Editing a minibinder against a HicB-like antitoxin protein

The target is a HicB-like antitoxin of toxin-antitoxin system domain-containing protein from Rhodospirillaceae.

Target sequence: MARYPAWLHRPVDAGDELVVSFPDLPGCLATGETEEEALTQAEAALTLHLEGFTQDGIAPPPPQALGAHLSSAPAQAALLLITARPPKAPAVRVNITVDKNLLVDIDAAAADSGHTRSGFLAEAARRMMRG

Starting binder sequence: MKKKKKKKLAYLSYKEIIENAFDEEVIQFDKYIDKLENKKLNKPKEEKAIKRIERILKILEFILNLAGDSGEMAEVLDRMIARYDKVKKKKKKR

Folding the sequences together gives this model.
Amino acid sequence: MARYPAWLHRPVDAGDELVVSFPDLPGCLATGETEEEALTQAEAALTLHLEGFTQDGIAPPPPQALGAHLSSAPAQAALLLITARPPKAPAVRVNITVDKNLLVDIDAAAADSGHTRSGFLAEAARRMMRG
Amino acid sequence: MKKKKKKKLAYLSYKEIIENAFDEEVIQFDKYIDKLENKKLNKPKEEKAIKRIERILKILEFILNLAGDSGEMAEVLDRMIARYDKVKKKKKKR
């Protein structure tokens, strides 16, 4: 799993959201109205940012040690380590046979939870394997 | 020996954080586009620079969308895209 240092910036002006920035990945940014939301969005943003490099066939900048960023810390920003989801192996196309009525239910549940059909099935399988 | 604490620490507003991120990616774009315009690169290095530029442009579009309505950033990005398209068109005719 790739792990990057990040700054959690507290709002300075009234109405501003919290911002998470990544000193090793300047264009990777996330925001949130709460600390929990900002951190959740930061994990997602980091994951998508790194996936973009992979999709384009180039390596992202590597994370530096935390100590490399301490002298440039923004005032009153918190230093965090944020872990990207591991890069998945390339997807493999598979054919399955599924009861028609069950498939309708799967697609409805996937849509309700913000997943594609294949994403829902993969998550369900992961949960079942954890026992 | 370092007696003074963090002299460059300042509060950064939401807008300043986004603008700084945009500016840093513009600097990276300038470095790569200059190589394509002004230096002879072997084919693997040229292809890598092209891929890096295209990634930077996608990142800048993300930042612009995060910033909301920023006409100045949008104009900068449009000029960068035009500059890159000119270079890319020249390379493809070779």

All structures and binding effects here are computed rather than measured, and they could be mistaken.

Trial 1. With tyrosine 11 to phenylalanine, arginine 52 to glutamate and arginine 55 to lysine included, the binder is predicted to fall far below the starting design. Originally, binder Tyr11 rests against target Val12, Ala75 and Gln76, while binder Arg55 hydrogen-bonds to the target's Gly52 backbone and forms a salt bridge with its Asp56. The variant cannot be placed reliably, so repulsion between the new glutamate and that aspartate is only a possibility.

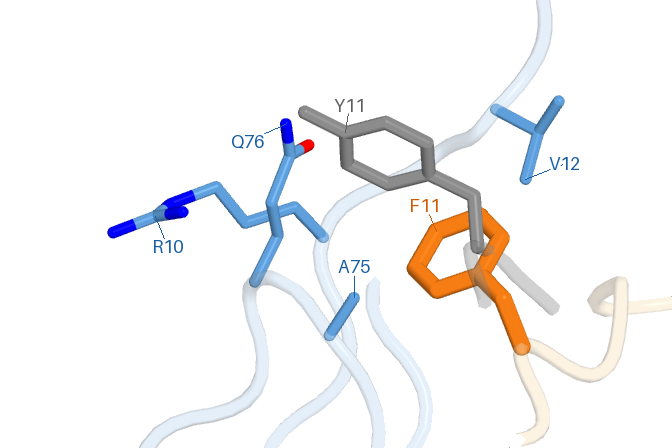
Tyrosine 11 to phenylalanine, with the old side chain gray, the new one orange, and target Val12, Ala75 and Gln76 blue. Each close-up shows one of several predicted models, with close polar atoms joined by dashes; the text counts only contacts that most of the models share.

Trial 2. Swapped into the starting design, leucine 9 to asparagine, glutamate 25 to arginine and lysine 58 to phenylalanine severely impair predicted binding. No dependable model of the complex emerges. The edits reverse the charge beside target Gly27 and remove a salt-bridge partner of target Asp56, and either could be costly.

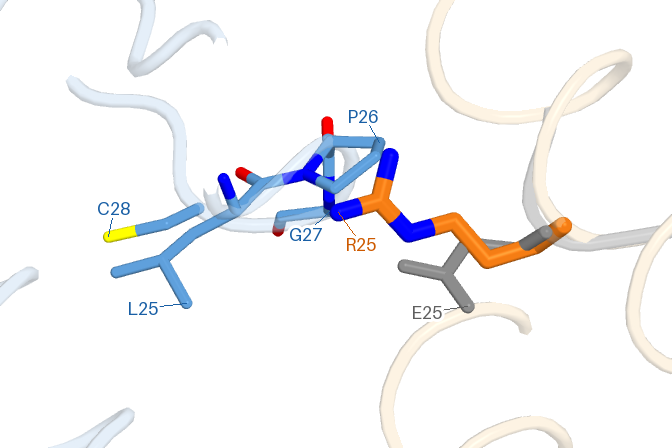
Glutamate 25 to arginine, overlaid on the earlier pose, near target Pro26 and Gly27.

Trial 3. Spread over three binder helices, alanine 10 to serine, glutamate 24 to asparagine and leucine 66 to methionine greatly weaken modelled binding. The new residues keep, respectively, the backbone hydrogen bond with target Ala75 and the contacts with target Pro26 and Leu29. The contacts do not explain this loss.

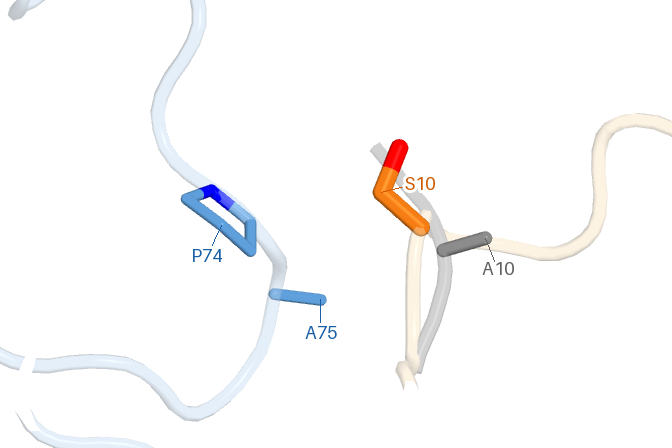
Alanine 10 to serine, beside target Pro74 and Ala75.

Trial 4. As long as it carries tyrosine 14 to arginine and isoleucine 17 to threonine, both in helix 2, the binder is expected to underperform the starting design. Arginine trades contacts with target Asp16 and Thr31 for a salt bridge to target Glu17. Threonine still meets target His9 and Val19, but its smaller, more polar side chain may cover these strand residues less well.

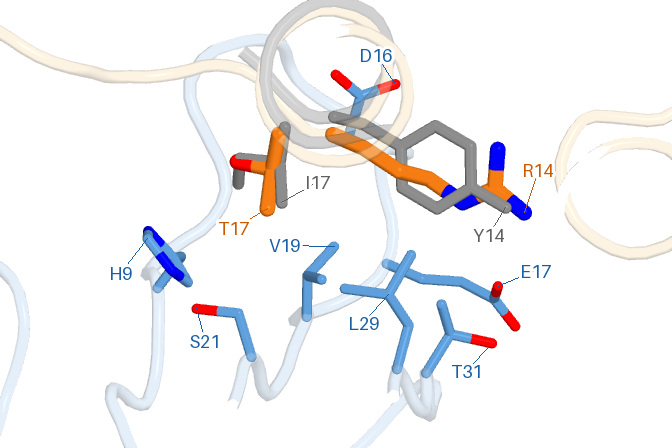
Tyrosine 14 to arginine and isoleucine 17 to threonine, with target His9, Glu17 and Val19.

Trial 5. Introduced into the starting design, isoleucine 18 to leucine and arginine 52 to lysine impair computed binding. Binder position 18 only grazes target Leu29 either way. The lysine lies against target Ile58 and hydrogen-bonds to the target's Ala59 backbone, but binder Ile59 loses target Phe53, a hydrophobic contact that may outweigh those gains.

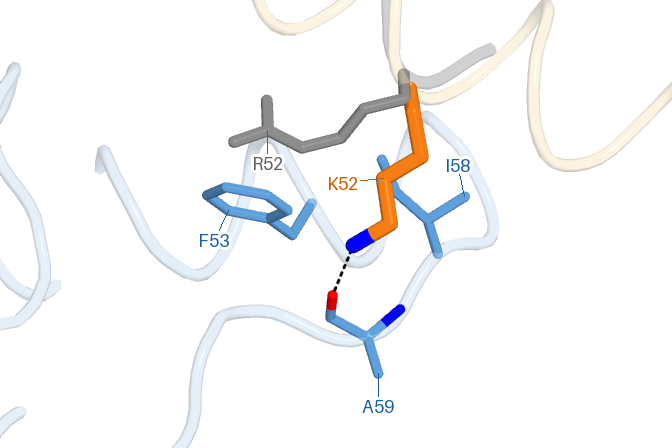
Arginine 52 to lysine, near target Phe53, Ile58 and Ala59.

Trial 6. In binder helices 1 and 3, leucine 9 to tyrosine and isoleucine 59 to leucine weaken predicted binding. The tyrosine finds no lasting partner, and the new leucine keeps target Gly27 and His49 but loses Phe53. Contacts from binder Leu12 to target Pro74 and binder Arg55 to target Ile58 also disappear, suggesting a looser fit.

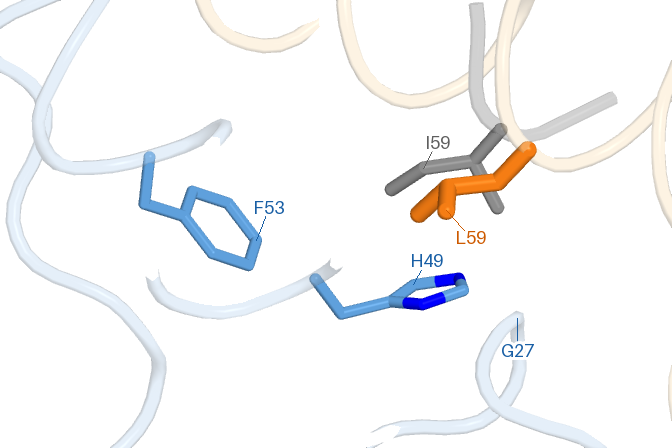
Isoleucine 59 to leucine, with target Gly27, His49 and Phe53.

Trial 7. With leucine 9 to glycine, isoleucine 17 to leucine and isoleucine 59 to tyrosine, the binder is predicted to trail the starting design by a wide margin. Its placement is uncertain. Tyrosine may be too bulky for the space that isoleucine fills among target Gly27, His49 and Phe53, and glycine may loosen the binder's first helix.

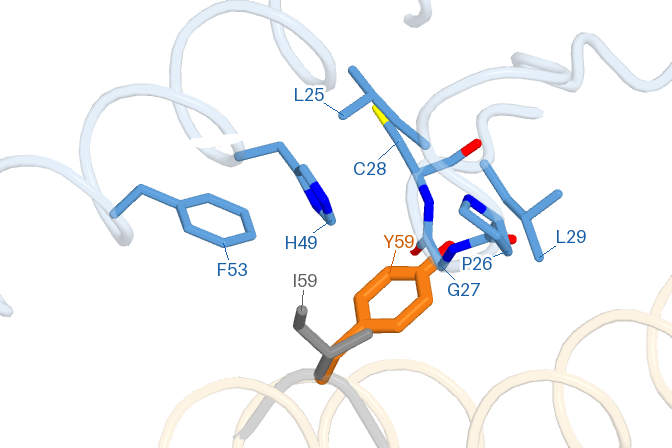
Isoleucine 59 to tyrosine, overlaid on the earlier pose, among target Gly27, His49 and Phe53.

Trial 8. Swapped into the starting design, lysine 7 to glutamate, tyrosine 14 to lysine and lysine 48 to glutamine boost predicted binding. Of these positions, only 14 steadily touches the target: lysine keeps target Asp16 and Val19, gives up Thr31 and adds a salt bridge to Glu17. A positive charge plausibly suits this acidic loop, although arginine made the same bridge in the losing pair of trial 4. Binder Phe62 also gains target Leu29 and His49, and binder Leu66 gains target Thr31, so the credit is uncertain. All three edits carry forward in the best design so far.

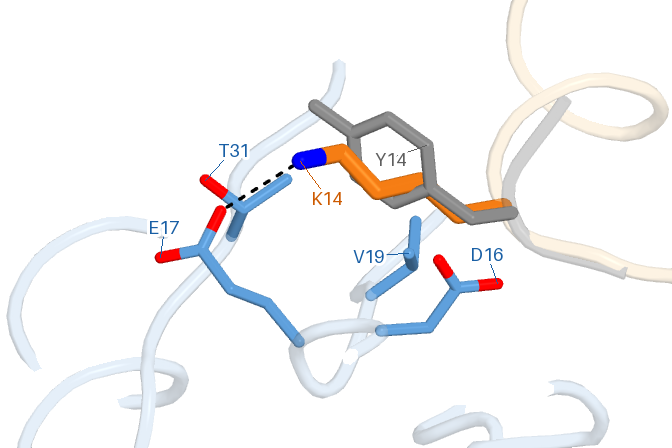
Tyrosine 14 to lysine, with target Asp16, Glu17, Val19 and Thr31.

Trial 9. In the binder's first two helices, alanine 10 to lysine, glutamate 24 to glutamine and glutamate 25 to phenylalanine sharply weaken modelled binding. The lysine only brushes the target loop around Ala75, and the glutamine keeps target Pro26. Phenylalanine lies against target Pro26 and Gly27 but cannot make glutamate's hydrogen bond to the latter's backbone. Binder Ala21 also loses target Leu29, hinting that helix 2 sits less snugly.

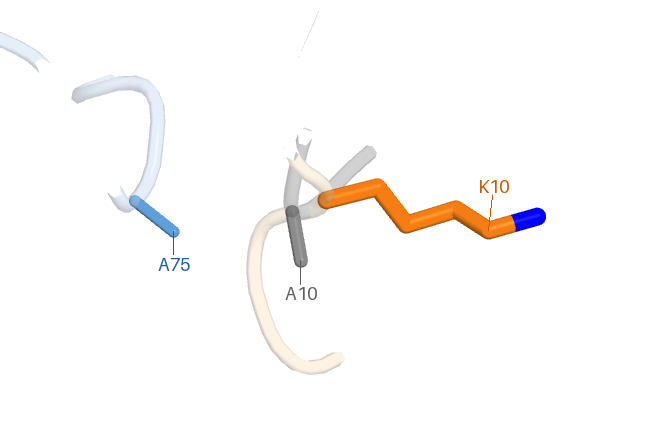
Alanine 10 to lysine, beside target Ala75.

Trial 10. As long as leucine 12 to glycine and isoleucine 17 to methionine are included, the binder is expected to fall far short of the best design so far. Methionine retains target His9 and Val19, but the backbone hydrogen bond from binder position 12 to target Gln76 disappears. Neighbouring binder Tyr11 shifts from target Val12 and Gln76 to Pro74, so glycine may leave this binder loop too flexible.

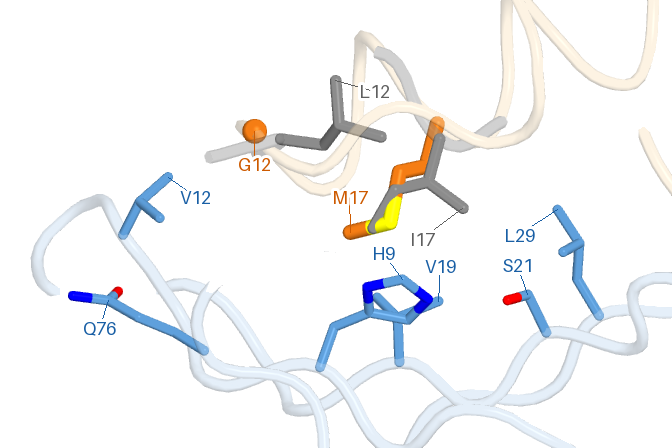
Isoleucine 17 to methionine and leucine 12 to glycine, with target His9, Val12, Val19 and Gln76.

Trial 11. Placed in the best design so far, glutamate 24 to serine and arginine 52 to aspartate impair computed binding. Serine scarcely reaches target Pro26. Where arginine contacts target Ile58 and the Ala59 backbone, aspartate instead puts a negative charge near target Asp56. Repulsion is a likely contributor, and binder Lys58 also loses its salt bridge to that residue.

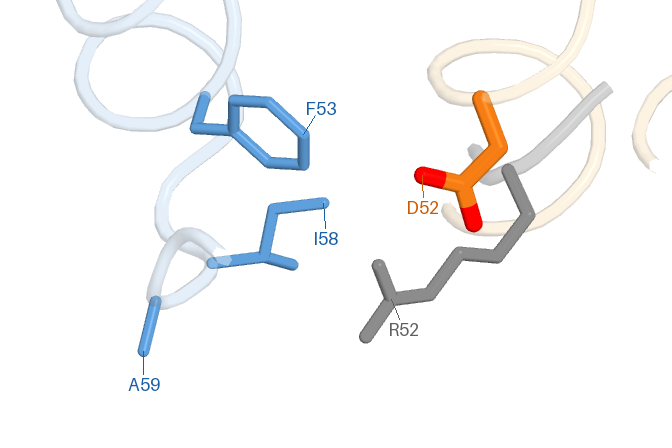
Arginine 52 to aspartate, near target Phe53, Ile58 and Ala59.

Trial 12. In binder helices 2 and 3, isoleucine 17 to threonine and isoleucine 63 to serine greatly weaken predicted binding. Threonine keeps target His9 and Val19, but serine only skims target Gly27, where isoleucine sat closely. Binder Glu25 loses its hydrogen bond to that glycine too. Because glycine offers no side chain, the binder may need to supply the nonpolar bulk here.

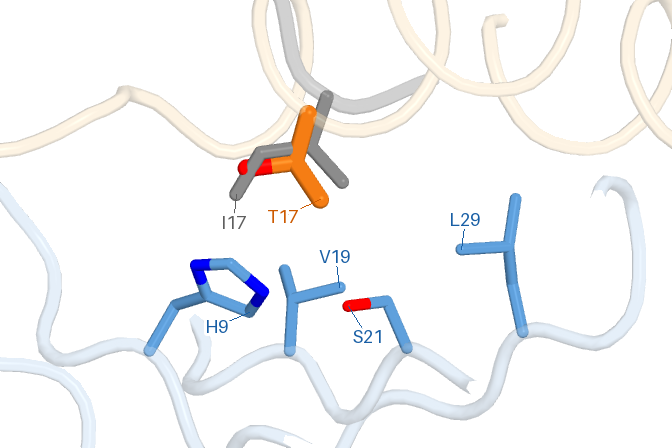
Isoleucine 17 to threonine, with target His9, Val19, Ser21 and Leu29.

Trial 13. With leucine 9 to phenylalanine, glutamate 25 to glutamine and lysine 51 to isoleucine, the binder is predicted to track the best design so far closely. Binder position 9 stays peripheral, glutamine hydrogen-bonds to the target backbone at Pro26 instead of Gly27, and isoleucine takes over lysine's contact with target Ile58. These look like even exchanges, and none is carried forward.

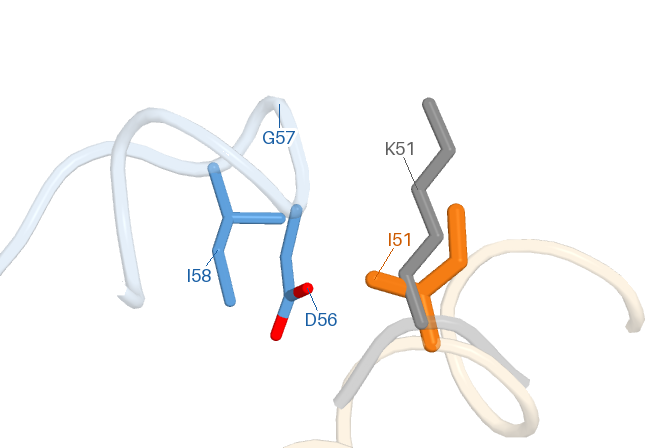
Lysine 51 to isoleucine, beside target Asp56, Gly57 and Ile58.

Trial 14. Swapped into the best design so far, serine 13 to histidine and isoleucine 17 to histidine severely impair modelled binding. Beforehand, the serine makes only glancing contact around target Val12, while the isoleucine covers target His9 and Val19. Polar rings may fit poorly here, but there is no trustworthy bound structure to confirm it.

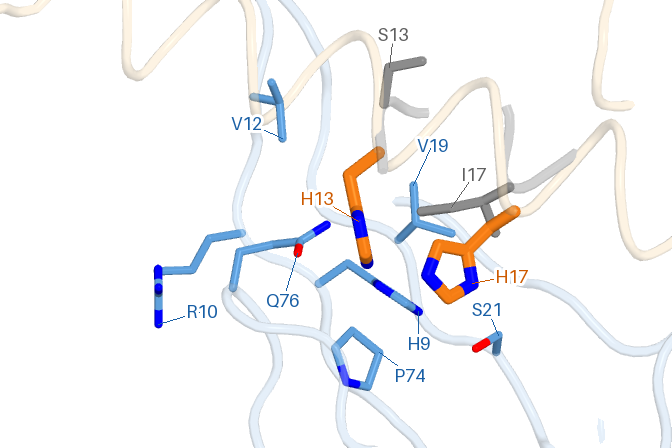
Serine 13 and isoleucine 17 to histidine, overlaid on the earlier pose, near target His9, Val12 and Val19.

Trial 15. Across binder helices 2 and 3, lysine 14 to leucine, isoleucine 18 to tryptophan and lysine 51 to histidine sharply weaken computed binding. The variant has no reliable position on the target. Leucine cannot reproduce the salt bridge to target Glu17, and tryptophan might crowd target Leu29, which isoleucine only grazes.

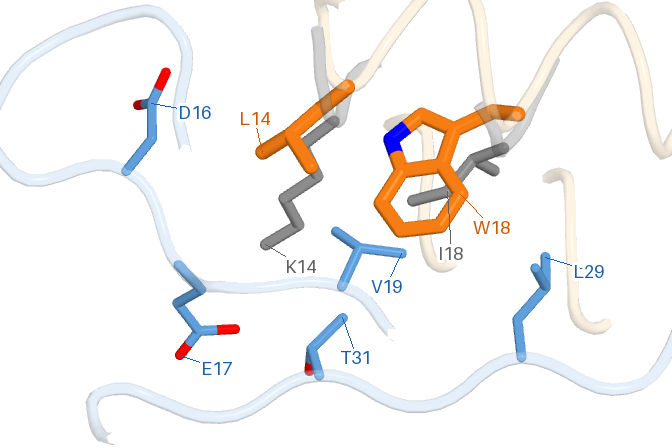
Lysine 14 to leucine and isoleucine 18 to tryptophan, with target Glu17, Val19 and Leu29.

Trial 16. As long as it carries phenylalanine 62 to isoleucine and leucine 66 to alanine, the binder is expected to underperform the best design so far. Both original helix 3 residues touch target Leu29, with phenylalanine also reaching target His49 and leucine target Thr31. Neither replacement holds a contact, suggesting that they are too short to span the gap.

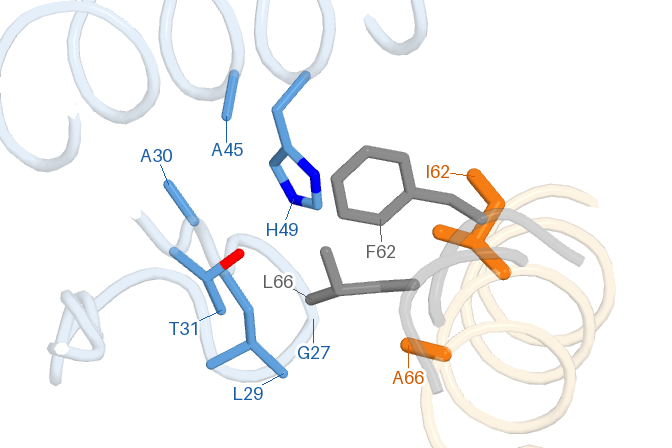
Phenylalanine 62 to isoleucine and leucine 66 to alanine, with target Leu29, Thr31 and His49.

Trial 17. Introduced into the best design so far, lysine 14 to tyrosine, isoleucine 17 to asparagine and isoleucine 63 to histidine greatly impair predicted binding. The complex cannot be modelled with confidence. Tyrosine forfeits the bridge to target Glu17 but was accommodated in the starting design, which casts more suspicion on the polar replacements facing target Val19 and Gly27.

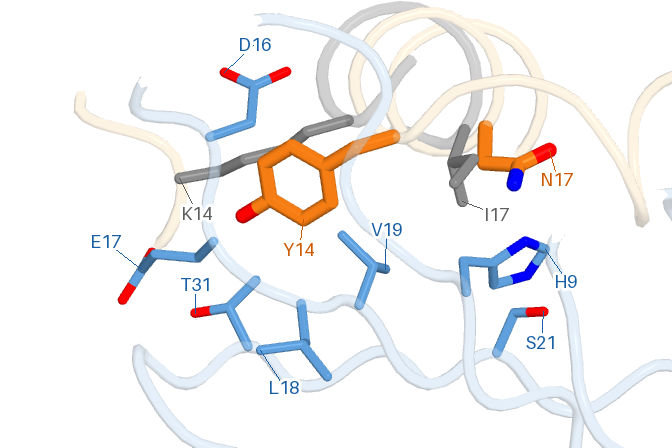
Lysine 14 to tyrosine and isoleucine 17 to asparagine, overlaid on the earlier pose, near target His9, Glu17 and Val19.

Trial 18. In binder helices 2 and 3, glutamate 24 to phenylalanine and lysine 51 to arginine strengthen predicted binding. Phenylalanine keeps the contact with target Pro26, and aromatic rings often sit well against proline. Binder position 51 moves from target Ile58 to Asp56, hydrogen-bonding to its backbone, while binder Gln48 now meets target Ile58 and bonds to the Gly57 backbone. These gains apparently outweigh lost hydrogen bonds to target Gly27 and Ala59. Neither edit is tested alone, and both carry forward.

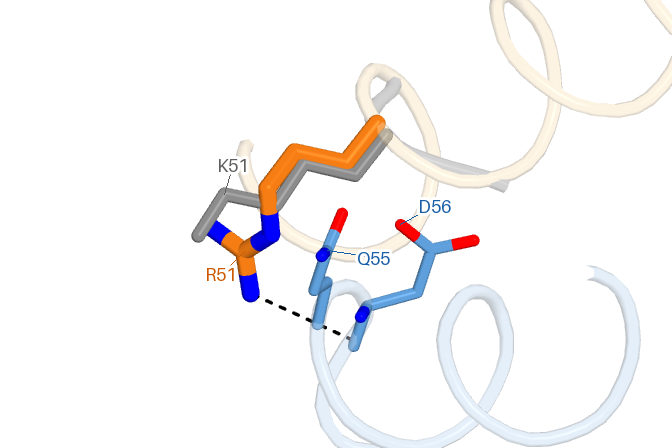
Lysine 51 to arginine, with the old binder overlaid on the new pose, beside target Gln55 and Asp56.

Trial 19. With tyrosine 32 to phenylalanine, arginine 51 to glycine and arginine 52 to lysine, the binder is predicted to fall far behind the best design so far. Phenylalanine loses tyrosine's contact with target Ile58, and glycine loses the hydrogen bond to target Asp56. Lysine preserves a salt bridge to that aspartate but no longer reaches target Phe53 or Ile58, and binder Gln48 lets go of target Gly57 and Ile58. Charge pairing alone seems insufficient here.

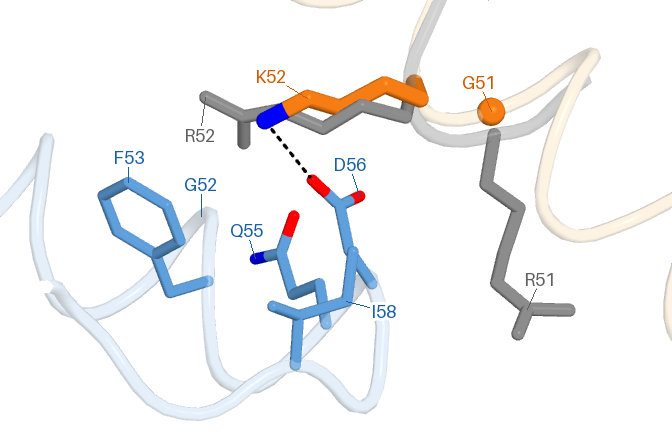
Arginine 52 to lysine and arginine 51 to glycine, with target Phe53, Asp56 and Ile58.

The overall best design comes from trial 18 and is predicted to bind far better than the start, with a confidently modelled interface. It combines lysine 7 to glutamate, tyrosine 14 to lysine, glutamate 24 to phenylalanine, lysine 48 to glutamine and lysine 51 to arginine.

Final binder sequence: MKKKKKEKLAYLSKKEIIENAFDFEVIQFDKYIDKLENKKLNKPKEEQAIRRIERILKILEFILNLAGDSGEMAEVLDRMIARYDKVKKKKKKR

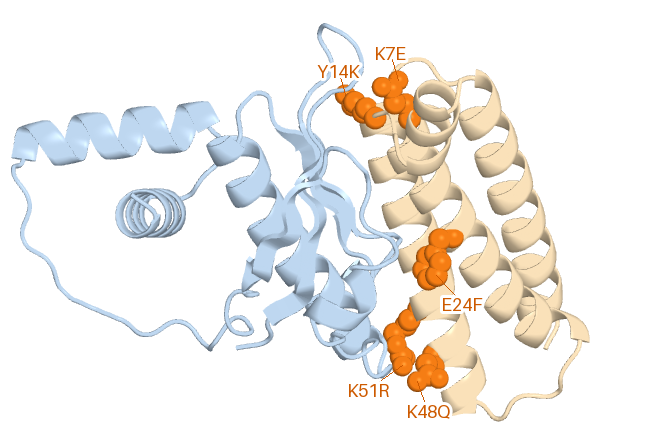
The final complex, with the target pale blue, the binder pale orange and the side chains that differ from the start as orange spheres.

Since edits always come in groups, the preferences at single positions are inferences. Around target Asp56, the predictions favor long, positive hydrogen-bond donors, supplied by binder Arg51, Arg52 and Arg55, with binder Tyr32 and Gln48 covering target Ile58. They also favor lysine at binder position 14 beside target Asp16 and Glu17, and an aromatic ring at binder position 24 against target Pro26.

Elsewhere they favor closely fitted nonpolar side chains: binder Ile17 on target His9 and Val19, binder Ala21 and Leu66 on target Leu29, and binder Ile59 on target His49. Binder Ala10, Tyr11 and Leu12 hold the target loop from Pro74 to Gln76 through a backbone hydrogen bond and side-chain packing.

The predictions argue against an acidic residue at binder position 52, glycine at 12 or 51, and smaller side chains at 62, 63 and 66. Every trial that replaces binder Ile17, Arg52 or Ile59 lowers predicted binding, even when the substitute is chemically similar, so shape appears to matter there alongside charge and hydrophobicity.